Mutating a minibinder against Dictyostelium eS12

The target is small ribosomal subunit protein eS12 from Dictyostelium discoideum.

Target sequence: MEGDAPVIAANPLEKNTDPMVALQKVIKESLAVQGVARGLHETVKALDKRTARLCVLASNCDEPNFVRLVKALATEHNIPLIEVPDNKALGEWAGLCKLDKDLAARKVVACSTLVIKTFGKESDDYKFLMEYISKQ

Starting binder sequence: QSASEAEERAERMMREFLRFIRETDDEDDDDAYAAEARDRILIQYLNEIMQFMDRNGLFSPRFLRRAARDA

Co-folded model of the target and the binder:
Amino acid sequence: MEGDAPVIAANPLEKNTDPMVALQKVIKESLAVQGVARGLHETVKALDKRTARLCVLASNCDEPNFVRLVKALATEHNIPLIEVPDNKALGEWAGLCKLDKDLAARKVVACSTLVIKTFGKESDDYKFLMEYISKQ
Amino acid sequence: QSASEAEERAERMMREFLRFIRETDDEDDDDAYAAEARDRILIQYLNEIMQFMDRNGLFSPRFLRRAARDA
């Protein structure tokens, strides 16, 4: 009397639900297709020209007038904006690394803002991130 | 200075700032240090514009939309 009882499948609860992790992966996907602009000049240009599809702003940016300008341009042009807590983390995600010097420690260049002009693919992380932003 | 004159000056300053951003070629610059140095200069200029606008009660989304439209 032996039946093959169904084995409980691997728990699907392992899906990623952290929007910051999803953002990291979306930025990496965009970097692979050269779709990321970073820093004040490139960000303002992309927002003003409407080539930006997503704007990412570090909430610990210590330049309040830059923050005011970015938010105003994103609102004016209906560009989605997501805030992240740490500009050094954003710099790492954006691939901003300083050239190592013989006697100097490696430094990460902080990035207060970046824009995605081209998404690399419509991954599950991309879809999750877009839904998260739409509910803000 | 009259309020109208201050508003015209602020609009011109912001329009010139946005035009400079739009017309300056930065697409080939992969050097994060050079890009950071240029951004610091631009933020200094932006701060002057915003300070002028704040002293005169001028910053609003409507004002920015007008300046962006012309640049």

Nothing here has been tested at the bench, so all structures and all effects on binding are computed predictions.

The first design, D39->N/L46->F/D54->E, is inferior by the score to the starting binder. All three mutations lie in the binder's second helix. D39 hydrogen-bonds to the backbone of target L40 and H41, a job suited to a carboxylate, and the neutral asparagine loses both bonds. E54 gives up the salt bridge to target R68, while F46 keeps the leucine's neighbors. The lost polar contacts are the likelier cost, and the starting binder remains the current lead.

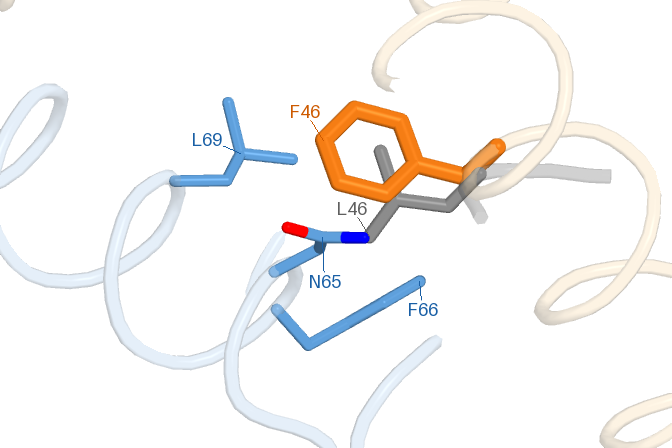
L46->F beside target N65, F66 and L69, with the old side chain in gray, the new one in orange and target residues in blue. These views use one predicted model apiece and draw its polar contacts as dashes; the description keeps to bonds found in a majority of the models.

L42->M/L46->E/R65->N is predicted to weaken binding greatly, and the model cannot place the binder reliably. In the current lead, L46 sits against target N65, F66 and L69. Putting a charge on that largely hydrophobic patch is a plausible cause, though there are no new contacts to confirm it.

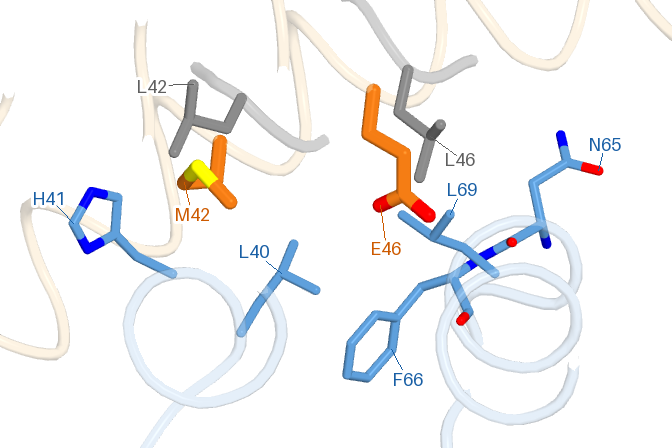
L46->E and L42->M with target L40, H41, N65, F66 and L69.

R22->Q/D26->A scores about level with the current lead and is not kept. Q22, in the first helix, replaces a salt bridge to target D48 with hydrogen bonds to D48 and the K45 backbone. In the following loop, A26 sheds both an attraction to target K45 and a repulsion from target E42, which may cancel.

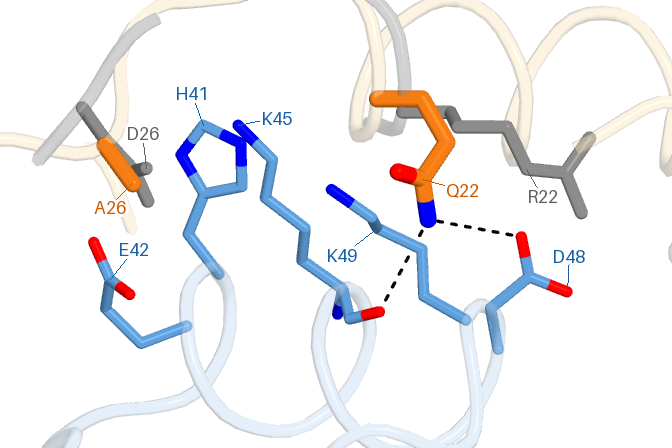
R22->Q and D26->A near target H41, E42, K45, D48 and K49.

By the score, I21->W/D26->R/A32->M is far inferior. Binder I21 nestles among target H41, V44 and K45 and makes a backbone hydrogen bond to H41. Tryptophan touches L40 and H41 but loses the rest, suggesting it is too bulky for the site. R26 finds no lasting partner, and M32 moves from target V109 to L96.

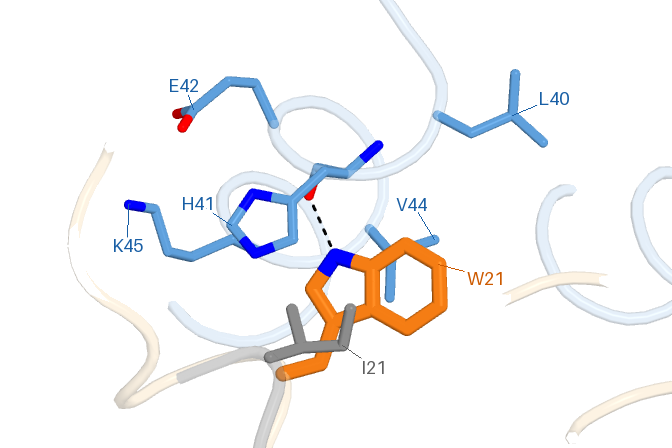
I21->W among target L40, H41, E42, V44 and K45.

A large predicted weakening of binding follows L18->Y/I21->Y/D39->K. The binder shifts on the target. Y18 gains contact with target V44, but Y21 retains none of the isoleucine's partners and meets L40 instead. Lysine cannot accept backbone hydrogen bonds as D39 does, and it disengages. Either loss could explain the movement.

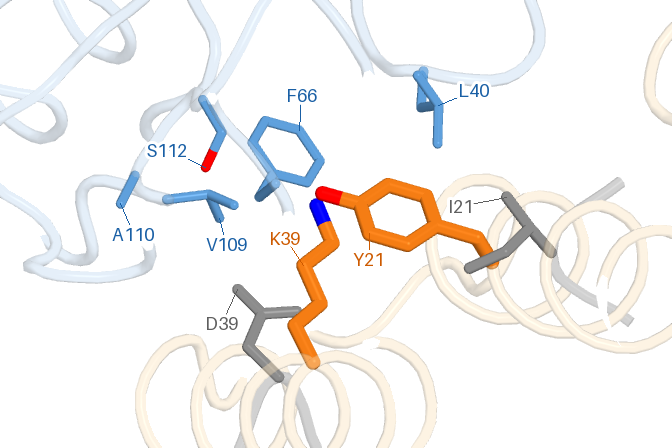
I21->Y and D39->K, with the old binder laid onto the new pose, near target L40, F66, V109, A110 and S112.

R22->A/D25->A/Y33->E leaves the score essentially unchanged, so the current lead stays. A22 loses the salt bridge to target D48, position 25 remains marginal, and E33 lets go of target K98. These contacts appear dispensable. Binder D39 also loses its backbone bonds here, a warning that those bonds alone do not determine the outcome.

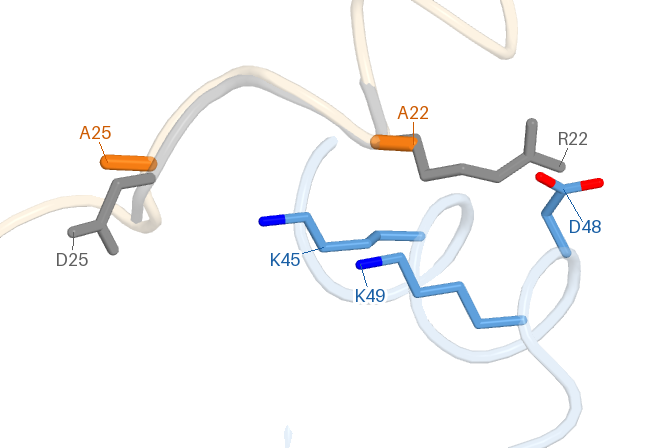
R22->A and D25->A beside target K45, D48 and K49.

D26->S/A35->M/E36->Q is superior by the score and becomes the current lead. Serine removes the negative charge near target E42, gives up the K45 salt bridge and rests against H41. In the second helix, M35 reaches target R38, which alanine did not, and Q36 settles against target V109. Since neutralizing position 26 brought no gain in an earlier combination, the added contacts may matter more.

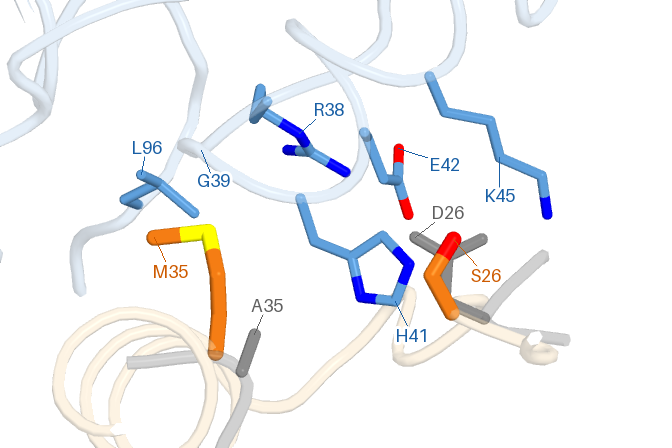
D26->S and A35->M with target R38, G39, H41, E42, K45 and L96.

With R22->A/D28->N/R65->K, predicted binding hardly moves, and the mutations are dropped. The bridge to target D48 again disappears without evident cost, perhaps because water competes for such surface ion pairs. Loop position 28 had little contact to lose, and K65 stays beside target E76 as the arginine did.

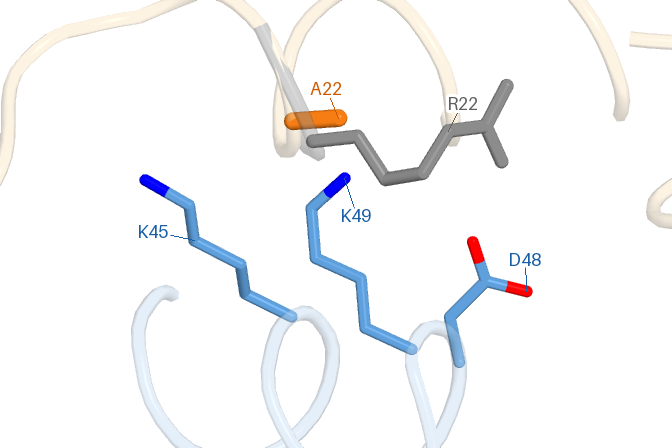
R22->A near target K45, D48 and K49.

Q36->E/M50->F/F59->Y also roughly ties the current lead and is set aside. E36 still lies against target V109, which suggests the glutamine is not essential. F50 keeps target N65 and R68 but loses L69, and Y59 only grazes R68. The larger aromatic side chains add no new partners.

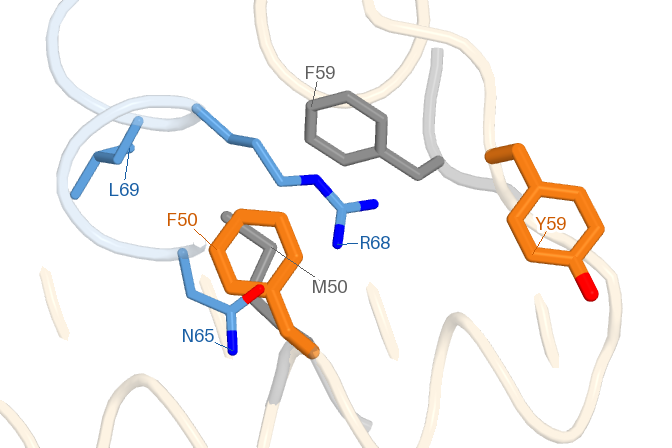
M50->F and F59->Y beside target N65, R68 and L69.

F17->M/D28->H/D54->Q is predicted to weaken binding. Positions 17 and 28 make little contact before or after. The clearest loss is the salt bridge from binder D54 to target R68, which neutral glutamine cannot form. Both replacements of D54 have now broken that bridge in inferior designs, though neither was tested alone.

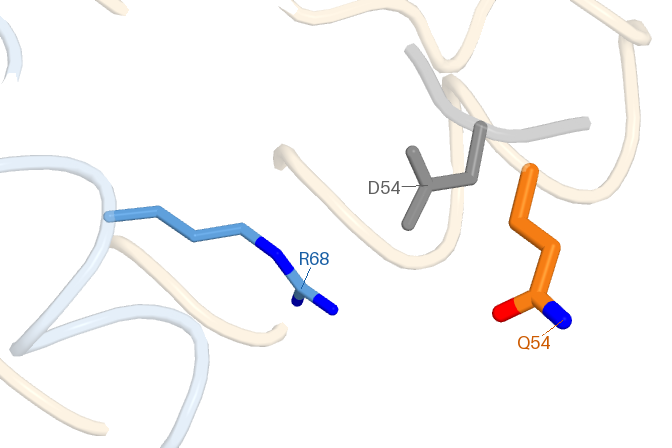
D54->Q with target R68.

The design F17->L/M50->L/R65->V is inferior by the score. L17 loses a faint contact with target L69, L50 keeps target N65 but not R68 or L69, and V65 remains near target E76 without a positive charge. Binder L46 also slips off target F66, as it does in the previous design. Both replace F17, so that ring may help support the hydrophobic center.

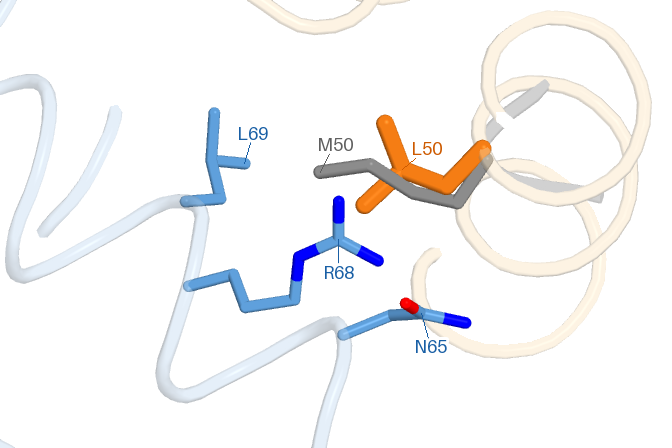
M50->L near target N65, R68 and L69.

A32->I/L42->A/M50->V is predicted to strengthen binding and is carried forward. I32, in the second helix, extends alanine's contacts with target L96 and V109 to C97 and K98, plausibly filling spare room. A42 trades target L40 and H41 for F66. Binder S26 gains a hydrogen bond to target K45, and binder D30 a salt bridge to target R38. V50 touches only target N65, as L50 did, so that narrower contact probably does not explain the previous setback.

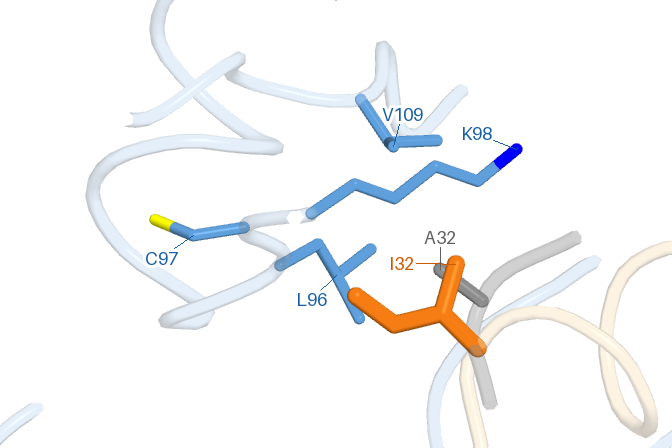
A32->I against target L96, C97, K98 and V109.

T24->D/D30->S/A42->V proves inferior by the score to the current lead. D24 adds a hydrogen bond to target H41, but S30 drops the bridge to target R38, and V42 touches target H41 instead of F66. Binder I21 and S26 lose hydrogen bonds as well. The new bond apparently does not repay the disturbance around it.

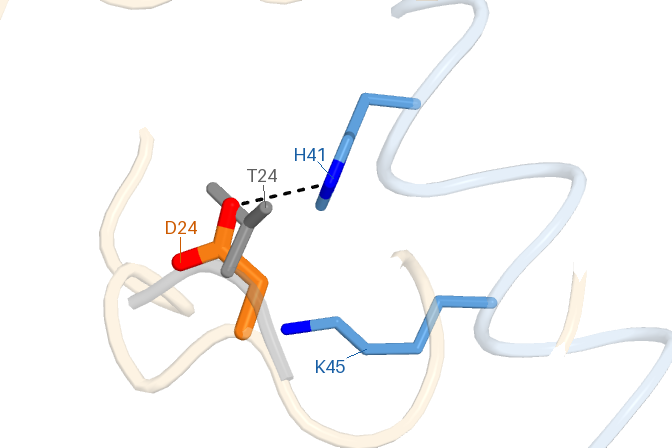
T24->D with target H41 and K45.

For I21->N/R22->K/L64->T, the prediction is much weaker binding. K22 preserves the bridge to target D48. N21 adds a hydrogen bond to target H41 but loses K45 and sets a polar amide against hydrophobic V44. In the third helix, the smaller T64 keeps target L69 and A72 but loses R68. Reduced nonpolar coverage at both sites is a reasonable explanation.

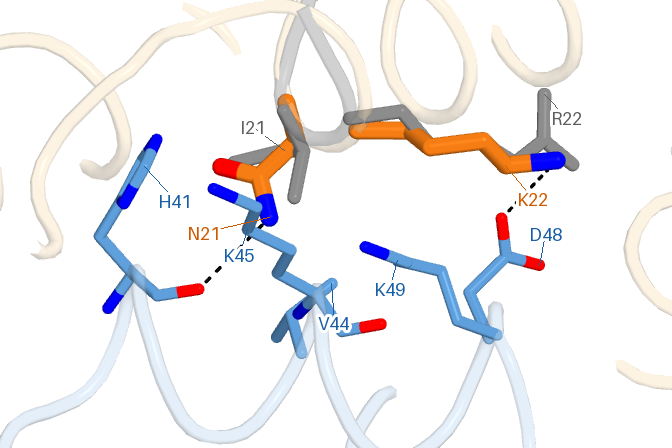
I21->N and R22->K with target H41, V44, K45, D48 and K49.

D39->I/L64->K/R65->Y is far inferior by the score, and the binder changes position. I39 touches target L40, but its side chain cannot hydrogen-bond to the backbone there. K64 abandons target R68, L69 and A72, a surface ill suited to a positive charge, and Y65 loses the arginine's salt bridge to target E76. The second and third helices thus lose footholds together.

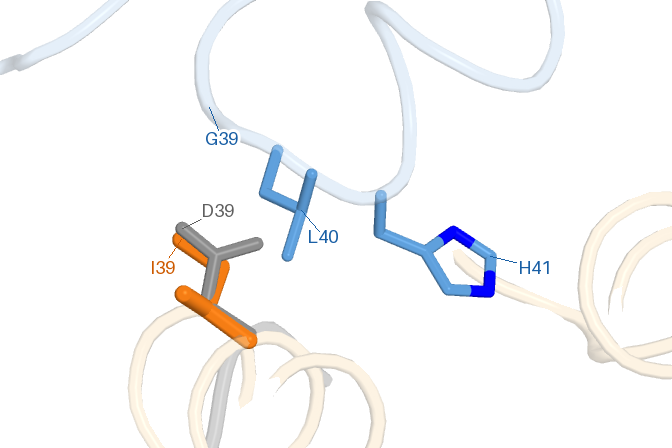
D39->I beside target G39, L40 and H41.

L18->I/D30->L/V50->I is predicted to weaken binding sharply. I18 brings a nonpolar side chain against target D48, L30 cannot keep the salt bridge to target R38, and I50 touches target N65 just as valine does. Binder A42 loses target F66. These modest contact changes do not fully explain the size of the drop.

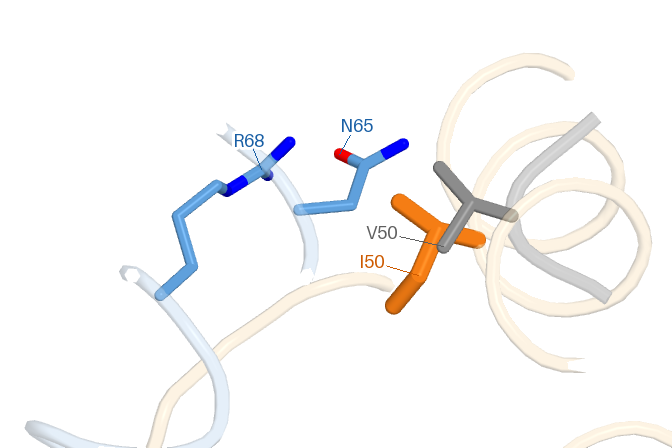
V50->I with target N65 and R68.

The score rates L18->R/D39->E/N47->Y as far inferior. R18 gains a salt bridge to target D48, and E39 keeps the aspartate's backbone bonds, but Y47 loses the hydrogen bond to target N65. Binder I32 and A42 also lose contacts. The longer acid or the bulky tyrosine may unseat the second helix, and replacing L18 may disturb the binder's own fold.

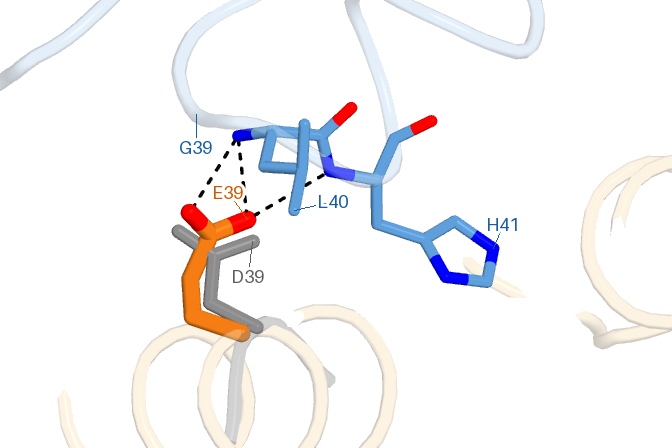
D39->E beside target G39, L40 and H41.

S4->P/A68->I is superior by the score and takes over as the current lead. Position 4, near the binder's N-terminus, is clear of the target either way. In the third helix, I68 keeps alanine's contacts with target L73 and E76 and adds L69 and A72, while binder R65 loses a contact with E76. Fuller hydrophobic coverage is the likely benefit, though an indirect effect of proline is possible.

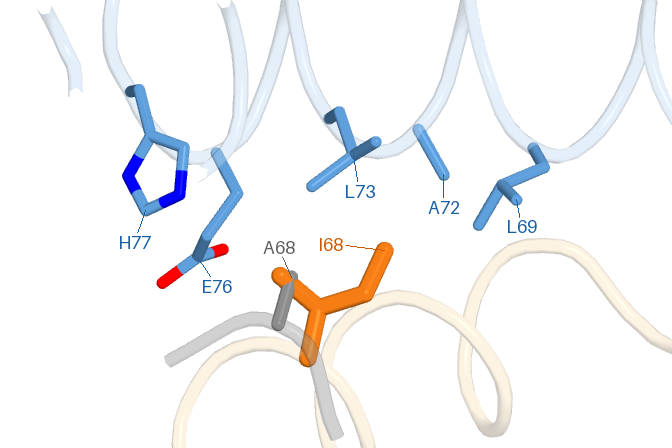
A68->I against target L69, A72, L73, E76 and H77.

S60->A/L64->F/A71->Q is predicted to strengthen binding and is kept. A60, like serine, stays off the target. F64 lays its ring against target R68 and L69 while giving up A72, and the C-terminal Q71 gains a hydrogen bond to target D48. Elsewhere, binder F17, F20 and N47 newly engage target F66, H41 and E63, respectively. The gain may come from this overall reseating and cannot be assigned to one mutation.

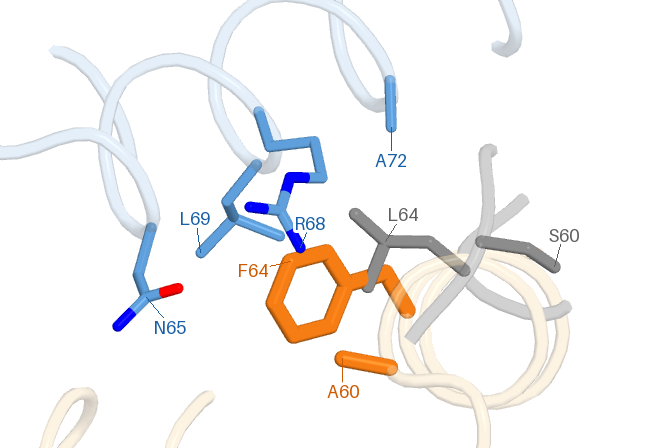
L64->F and S60->A with target N65, R68, L69 and A72.

This last design is the best overall, far superior to the start by the score and with a confidently predicted interface. It carries S4->P/D26->S/A32->I/A35->M/E36->Q/L42->A/M50->V/S60->A/L64->F/A68->I/A71->Q.

Final binder sequence: QSAPEAEERAERMMREFLRFIRETDSEDDDDIYAMQARDRIAIQYLNEIVQFMDRNGLFAPRFFRRAIRDQ

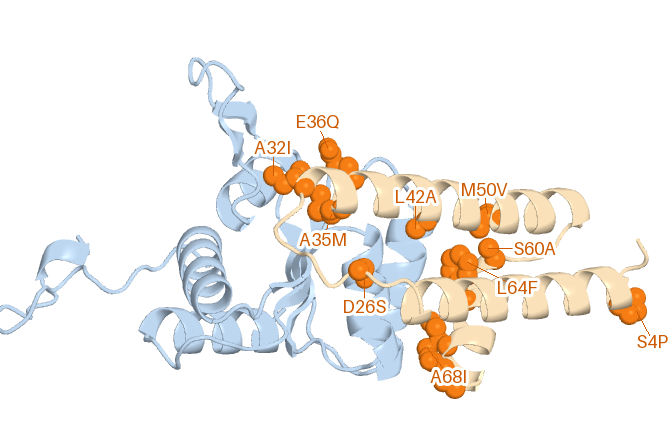
The final complex, with the target in pale blue, the binder in pale orange and side chains that differ from the start as orange spheres.

The predictions favor a binder that covers the nonpolar patches of eS12 with well-sized side chains. Binder I21 suits the site formed by target H41, V44 and K45. Binder F17, I43 and L46, with a small A42, cover the surface around target L40, F66 and L69, and F64 and I68 continue along target R68, L69, A72 and L73. Binder I32 and M35 cover the region around target L96, V109 and R38. Because mutations came in groups, each single preference is an inference.

Among polar binder residues, the predictions favor a short acid at 39 facing the backbone of target L40 and H41, an asparagine at 47 for target E63 and N65, and a small neutral residue at 26 between target E42 and K45. Q71 offers a hydrogen bond to target D48. Keeping D30 and D54 looks prudent, although their salt bridges are not evident in the final model, whereas the one from R22 appears optional.

The changes to avoid, on these predictions, are large aromatic or polar residues at binder position 21, charge at 46, polar or charged residues at 64, and replacement of D39, F17 or L18. An added hydrogen bond or salt bridge is not expected to help when it comes at the expense of the surrounding fit.